Reshaping a minibinder for a HicB-like antitoxin

The target, a HicB-like antitoxin domain-containing protein from Bacilli: MKNVVVYPVVISPLSADGFHLVTIPDIDGITQGETIAEAIEYARDYIGNAIAFADESINKPNTVSFTPKENDIVTLVDIDIEAHKKALDLTPVKKTLTIPSYLNDLGMKQGINFSQTLTDALKDKLL

The starting 64-residue binder: MFEAAFRAFFSLSRVLARAPAGKGVSREEIREAIRDVRENSPFLPEKYKKIRKRHERMLEKVLQ

Predicted structure:
Amino acid sequence: MKNVVVYPVVISPLSADGFHLVTIPDIDGITQGETIAEAIEYARDYIGNAIAFADESINKPNTVSFTPKENDIVTLVDIDIEAHKKALDLTPVKKTLTIPSYLNDLGMKQGINFSQTLTDALKDKLL
Amino acid sequence: MFEAAFRAFFSLSRVLARAPAGKGVSREEIREAIRDVRENSPFLPEKYKKIRKRHERMLEKVLQ
């Protein structure tokens, strides 16, 4: 297994509001789920997204100590980082576009990757 | 704009983890986290929309 990380996750008992609060101590993460299975799924997704998108470095597993409360469930949640990143980078969409001919000619002469150039420009503008 | 929306959600989550313990989170930081996630809410995946609202309500109780 390459690039699989495993984080401890604390799942609180079902609240009166009908959800389990989920805490991920190493990354100051809080999420939730309406069942234990959903809590684990959302914890995995949260960890993967935190690693992919957080502005600051994410602690390695077992960096932060924690004390579970009575009736908390402590479990280990695995995430395949490469698979998660690929799922996030997904699905090229074909677009038919019109650009000025002089830019097309220049781009072709210089060997510009038009798709990558558009992708980079959109990331800069939207993100 | 999923990336920006998740960053706002992540910030909200971190503020919520720290706020009840009074660990270096100001009332203005709480308000800013709530504002940021609301502004980015349309871009959150469906699974996070309900969770975000619950986190906001928990933090609003801290502000009261």

The site combines a target helix bearing Tyr42, Tyr46 and Phe53 with a strand running through Ile30 and Gln32, bordered by the acidic Asp28, Glu34 and Asp55. The binder covers it with its first and third helices. All structures and outcomes here are predicted, and none is measured. Each round swaps binder residues in the best design so far, called the reference.

Round 1 swaps glutamate 3 to tyrosine, against target Phe53, and histidine 55 to glutamine, on target Ile30, Thr31 and Gln32. In this variant, predicted recognition is poorer. Binder Tyr3 adds target Leu127, but binder Gln55 keeps only a hydrogen bond to the Ile30 backbone. Losing the ring's packing may be the cost.

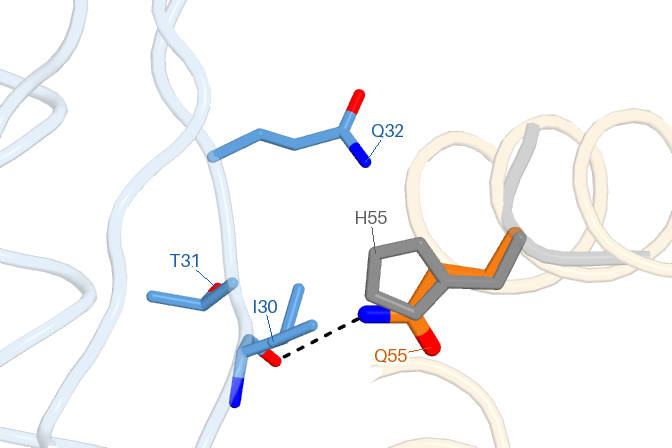
Histidine 55 to glutamine, with the old side chain gray, the new one orange, and target Ile30, Thr31 and Gln32 blue. In every panel, a dashed line is a polar contact in that particular model; only those that persist from model to model count as bonds in the text.

Round 2 swaps serine 13 to threonine and arginine 54 to isoleucine. The serine hydrogen-bonds to target Ile30 and Tyr46, while the arginine contacts target Phe19, Gln32 and Glu34. Per the model, the pair probably impairs recognition severely. No reliable pose emerges, so crowding at 13 and lost charge at 54 are only candidate causes.

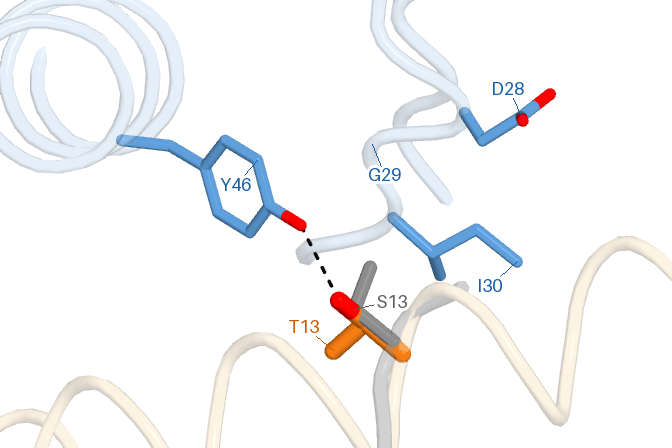
Serine 13 to threonine, beside target Ile30 and Tyr46.

Round 3 swaps serine 13 to methionine and lysine 47 to tryptophan. The lysine lies on target Tyr42 and pairs with Asp45. Set against the reference, predicted binding is far inferior. The binder cannot be placed with confidence, perhaps because either larger side chain lacks room.

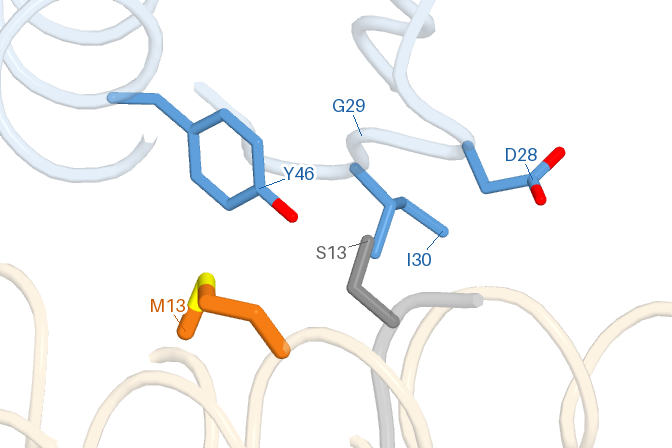
Serine 13 to methionine, beside target Ile30 and Tyr46.

Round 4 swaps tyrosine 48 to leucine and isoleucine 51 to leucine, both in the third helix. The tyrosine hydrogen-bonds to target Asp45 and Asn49, and the isoleucine rests on target Gln32 and Tyr42. In this variant, modelled recognition is much poorer. The pose is uncertain, but leucine's inability to replace those hydrogen bonds may matter.

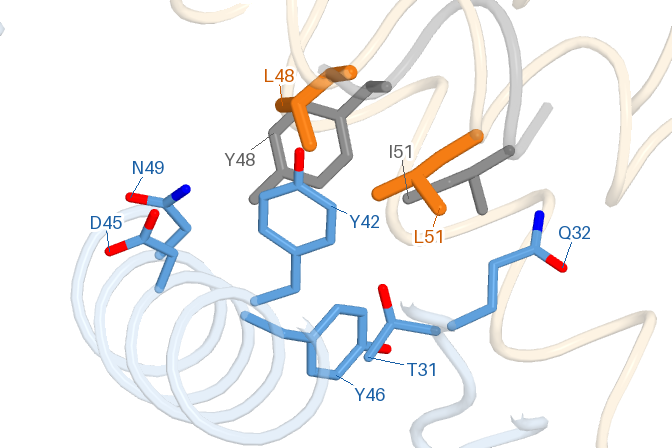
Tyrosine 48 and isoleucine 51 to leucine, near target Gln32, Tyr42, Asp45 and Asn49.

Round 5 swaps tyrosine 48 to threonine and phenylalanine 10 to isoleucine. The phenylalanine covers target Tyr46, Ala50 and Ala54. The model suggests that these swaps impair recognition. It gives no dependable pose, though removing both rings plausibly leaves the target helix poorly covered.

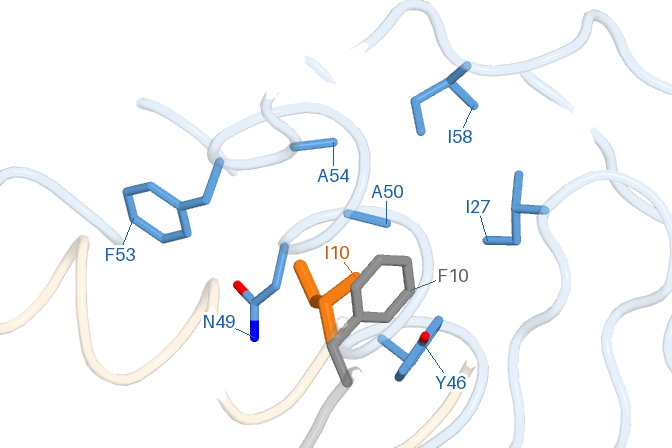
Phenylalanine 10 to isoleucine, among target Tyr46, Ala50 and Ala54.

Round 6 swaps alanine 17 to tryptophan, next to target Asp28 and Ile30, and isoleucine 51 to serine, over target Gln32 and Tyr42. Compared with the reference, still the starting design, computed binding is inferior. Without a trustworthy pose, contacts cannot explain why.

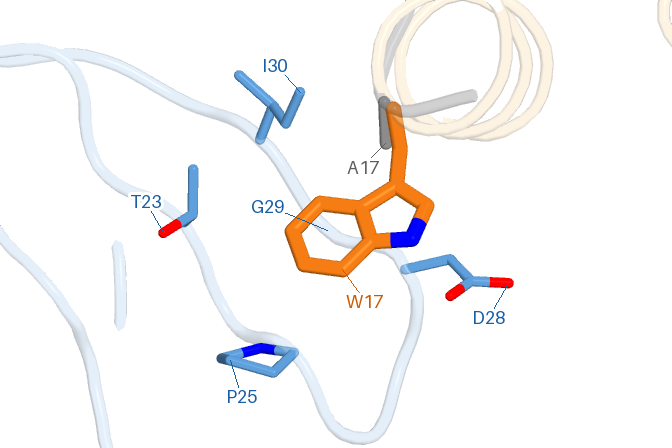
Alanine 17 to tryptophan, near target Thr23, Pro25, Asp28 and Ile30.

Round 7 swaps glutamate 3 to arginine, arginine 7 to asparagine and proline 20 to leucine. The first two touch target Phe53, the arginine also pairing with Asp55, while the proline has no lasting contact. In this variant, predicted recognition is better, and it becomes the reference. Binder Arg3 takes over the Asp55 salt bridge, binder Asn7 hydrogen-bonds to the target backbone at Phe53 and Asp55, and the leucine grazes target Leu21 and Ile30. The acidic loop may suit this division of labor, although no swap is tested alone.

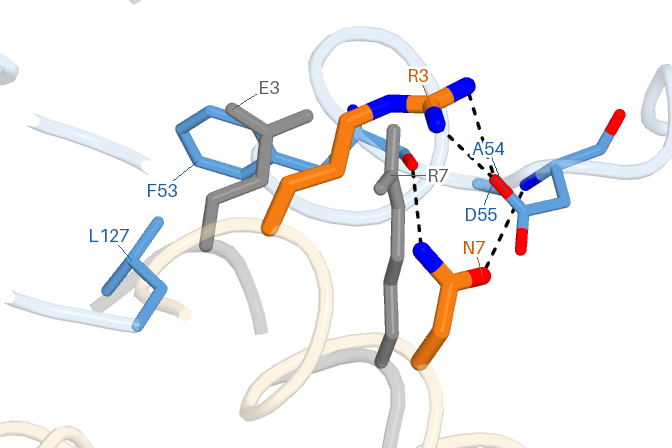
Glutamate 3 to arginine and arginine 7 to asparagine, by target Phe53, Ala54 and Asp55.

Round 8 swaps alanine 17 to tyrosine, beside target Ile30, and glutamate 39 to lysine, off the interface in the second helix. Per the model, the pair probably enhances recognition, and both are kept. The tyrosine reaches target Thr23, Pro25 and Asp28, while the lysine finds no steady partner. Covering surface beyond alanine's reach is a likely benefit, though added positive charge could also help near this acidic site.

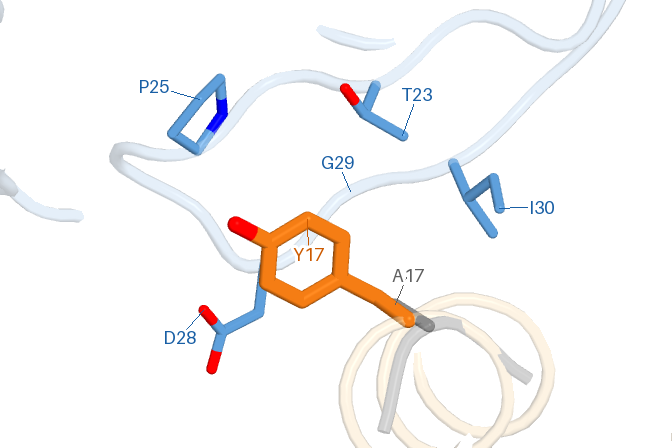
Alanine 17 to tyrosine, near target Thr23, Pro25 and Asp28.

Round 9 swaps phenylalanine 9 to methionine, on target Tyr46, and lysine 50 to arginine, at a salt bridge with target Glu34. Set against the reference, predicted binding is indistinguishable, so neither is kept. The arginine preserves the bridge and the methionine loses Tyr46, a loss that gains elsewhere may offset.

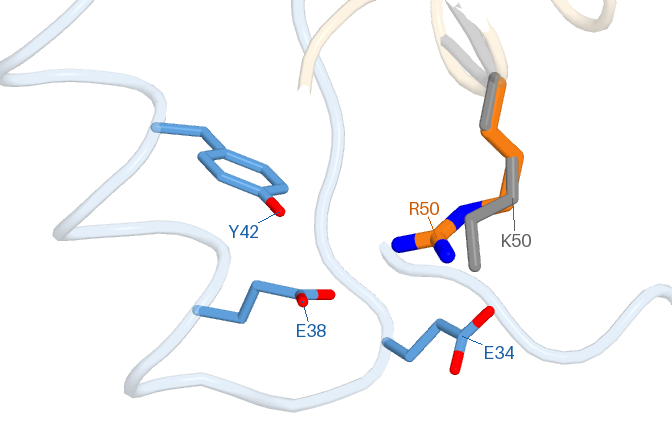
Lysine 50 to arginine near target Glu34, Glu38 and Tyr42, with the old binder overlaid on the new pose.

Round 10 swaps arginine 3 to asparagine and arginine 54 to leucine. These arginines pair with target Asp55 and Glu34, respectively. In this variant, computed recognition is poorer. The asparagine only brushes target Phe53, and the leucine still lies against target Phe19 and Gln32 but makes no polar bonds. The lost salt bridges probably contribute.

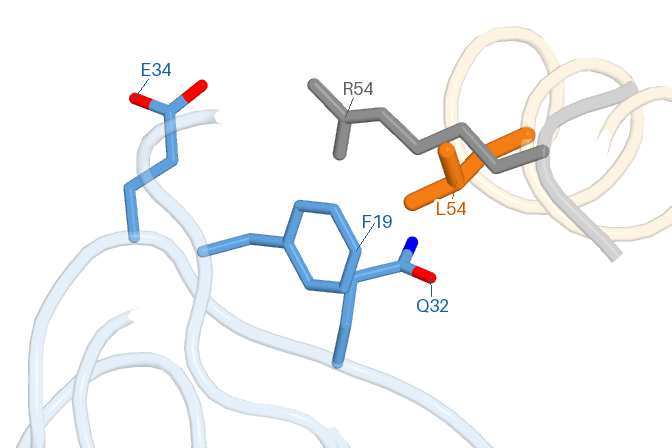
Arginine 54 to leucine, by target Phe19, Gln32 and Glu34.

Round 11 swaps serine 13 to isoleucine, between target Ile30 and Tyr46, and isoleucine 51 to histidine, on target Gln32 and Tyr42. According to the model, recognition probably suffers greatly. No convincing pose is found. Crowding at 13 would again fit, though the histidine may share the blame.

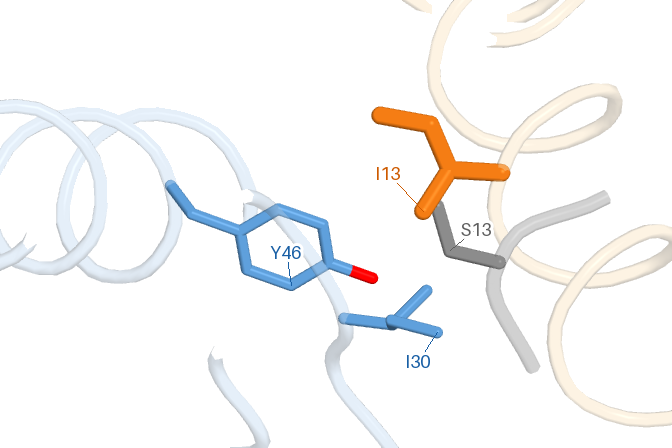
Serine 13 to isoleucine, beside target Ile30 and Tyr46.

Round 12 swaps arginine 14 to lysine, against target Asp28, and isoleucine 51 to alanine, against target Gln32 and Tyr42. Predicted binding is about level with the reference, which stays. The lysine keeps Asp28 and pairs with target Glu56, while the alanine retains only Gln32. Bulk at 51 seems dispensable, unless the lysine compensates.

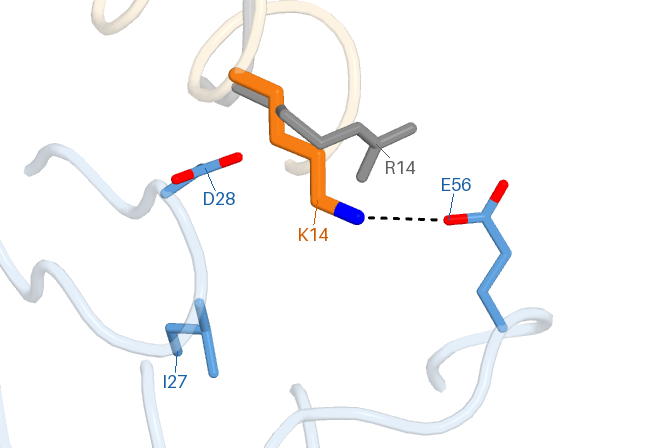
Arginine 14 to lysine, near target Ile27, Asp28 and Glu56.

Round 13 swaps phenylalanine 6 to arginine, arginine 14 to tyrosine and arginine 54 to phenylalanine. On the target, the first touches Asn49 and Phe53, the second Asp28, and the third Phe19, Gln32 and Glu34. In this variant, expected recognition is far poorer. With no reliable pose, lost ring packing and lost charge pairing both remain suspects.

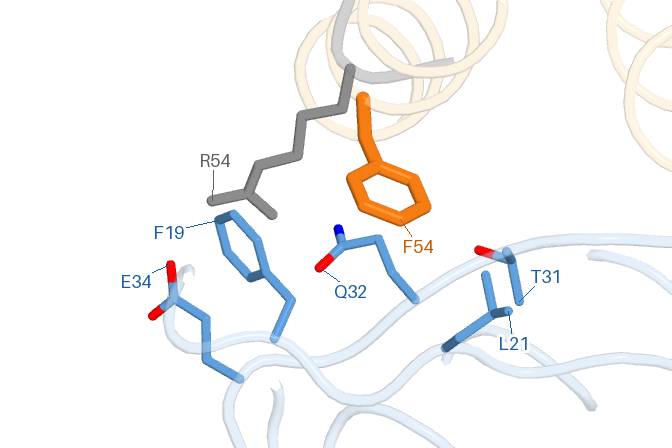
Arginine 54 to phenylalanine, by target Phe19, Gln32 and Glu34.

Round 14 swaps serine 13 to alanine and lysine 47 to serine. The old serine hydrogen-bonds to the target's Ile30 backbone, and the lysine contacts target Tyr42 and Asp45. Per the model, the pair probably enhances recognition, giving a new reference. Binder Ala13 nestles against target Ile30 and Tyr46, and binder Ser47 keeps Tyr42. Binder Tyr48 and His55 regain hydrogen bonds to target Asp45 and Ile30, respectively. Smaller side chains may let their neighbors seat better.

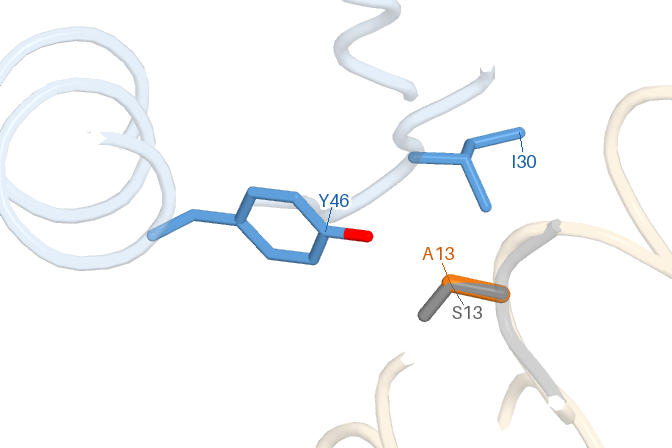
Serine 13 to alanine, beside target Ile30 and Tyr46.

Round 15 swaps asparagine 7 to glutamine, at the backbone of target Phe53 and Asp55, and methionine 58 to glutamate, on target Leu21. Set against the reference, modelled binding is inferior. The glutamine bonds to the Asp55 side chain instead of its backbone, and the glutamate sits near target Asp17. Trading nonpolar packing for charge repulsion probably hurts, as may the longer amide.

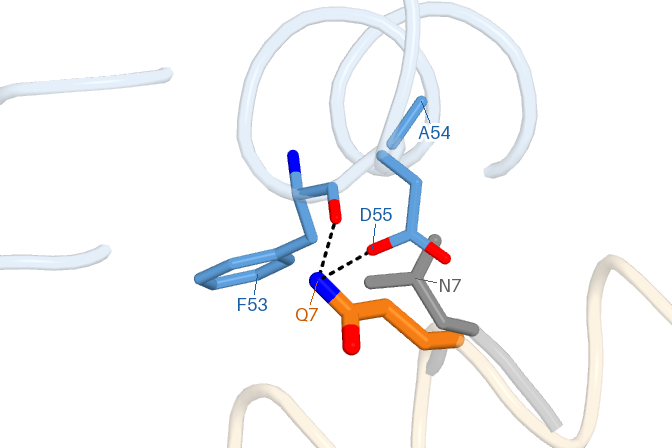
Asparagine 7 to glutamine, by target Phe53, Ala54 and Asp55.

Round 16 swaps phenylalanine 6 to isoleucine, on target Asn49 and Phe53, and asparagine 7 to serine, at the adjoining target loop. In this variant, predicted recognition is much poorer. The isoleucine keeps only Phe53, and the serine, probably too short, makes no stable contact. New contacts elsewhere apparently cannot compensate.

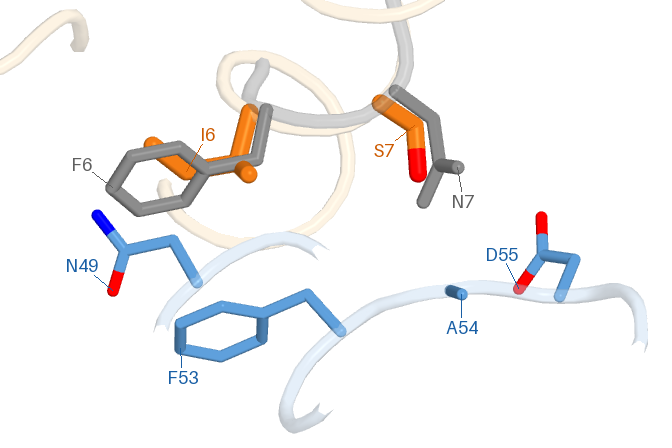
Phenylalanine 6 to isoleucine and asparagine 7 to serine, near target Asn49, Phe53 and Asp55.

Round 17 swaps alanine 4 to glutamate and lysine 50 to arginine. The alanine has no steady partner, and the lysine pairs with target Glu34. The model indicates that recognition probably improves, and both are kept. The arginine now hydrogen-bonds to target Tyr42 instead, the glutamate stays free, and some contacts elsewhere lapse. These shifts do not clearly explain the gain, especially as the same arginine was part of a neutral pair in round 9.

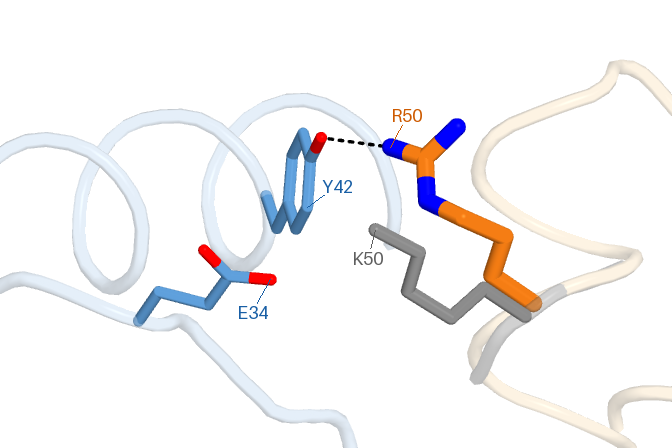
Lysine 50 to arginine, near target Glu34 and Tyr42.

Round 18 swaps phenylalanine 2 to leucine, currently without lasting contact, and histidine 55 to phenylalanine, on target Ile30, Thr31 and Gln32. Compared with the reference, computed binding is indistinguishable, and neither is kept. The leucine meets target Phe53, while the new ring holds Ile30 and Thr31 without hydrogen bonds. Together with round 1, this suggests that a ring matters more at 55 than polarity.

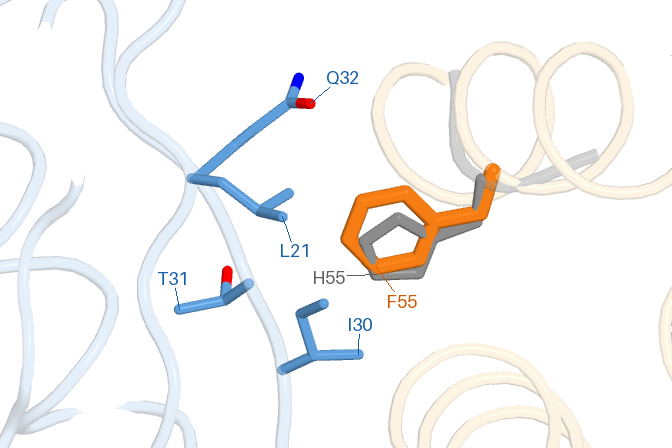
Histidine 55 to phenylalanine, by target Ile30, Thr31 and Gln32.

The best design comes from round 17 and is predicted to bind far better than the start: MFREAFNAFFSLARVLYRALAGKGVSREEIREAIRDVRKNSPFLPESYKRIRKRHERMLEKVLQ

It carries forward Arg3, Glu4, Asn7, Ala13, Tyr17, Leu20, Lys39, Ser47 and Arg50.

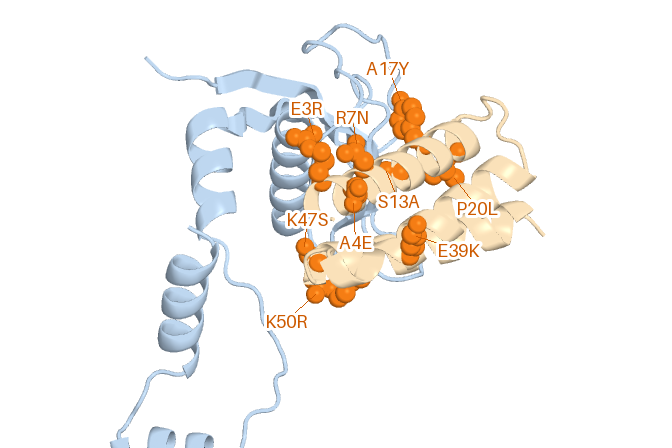
The final complex, with the target pale blue, the binder pale orange and the changed side chains as orange spheres.

Because the swaps come in groups, preferences at single positions are inferences. On the binder's first helix, the predictions favor phenylalanines at 6 and 10 against the target helix, with arginine at 3 and asparagine at 7 bonding to the backbone around target Phe53. They favor a tiny residue at 13 and tyrosine at 17, reaching toward target Pro25. Bulk at 17 is no guarantee, since the pair containing tryptophan fares worse.

On the third helix, they favor tyrosine at 48 for target Asp45 and Asn49, arginine at 54 for target Glu34, a ring at 55 over the target strand, and nonpolar methionine at 58 on target Leu21. They disfavor enlarging 13, changing the length of the asparagine at 7, removing the rings at 6, 10 or 48, neutralizing 54, and placing an acid at 58.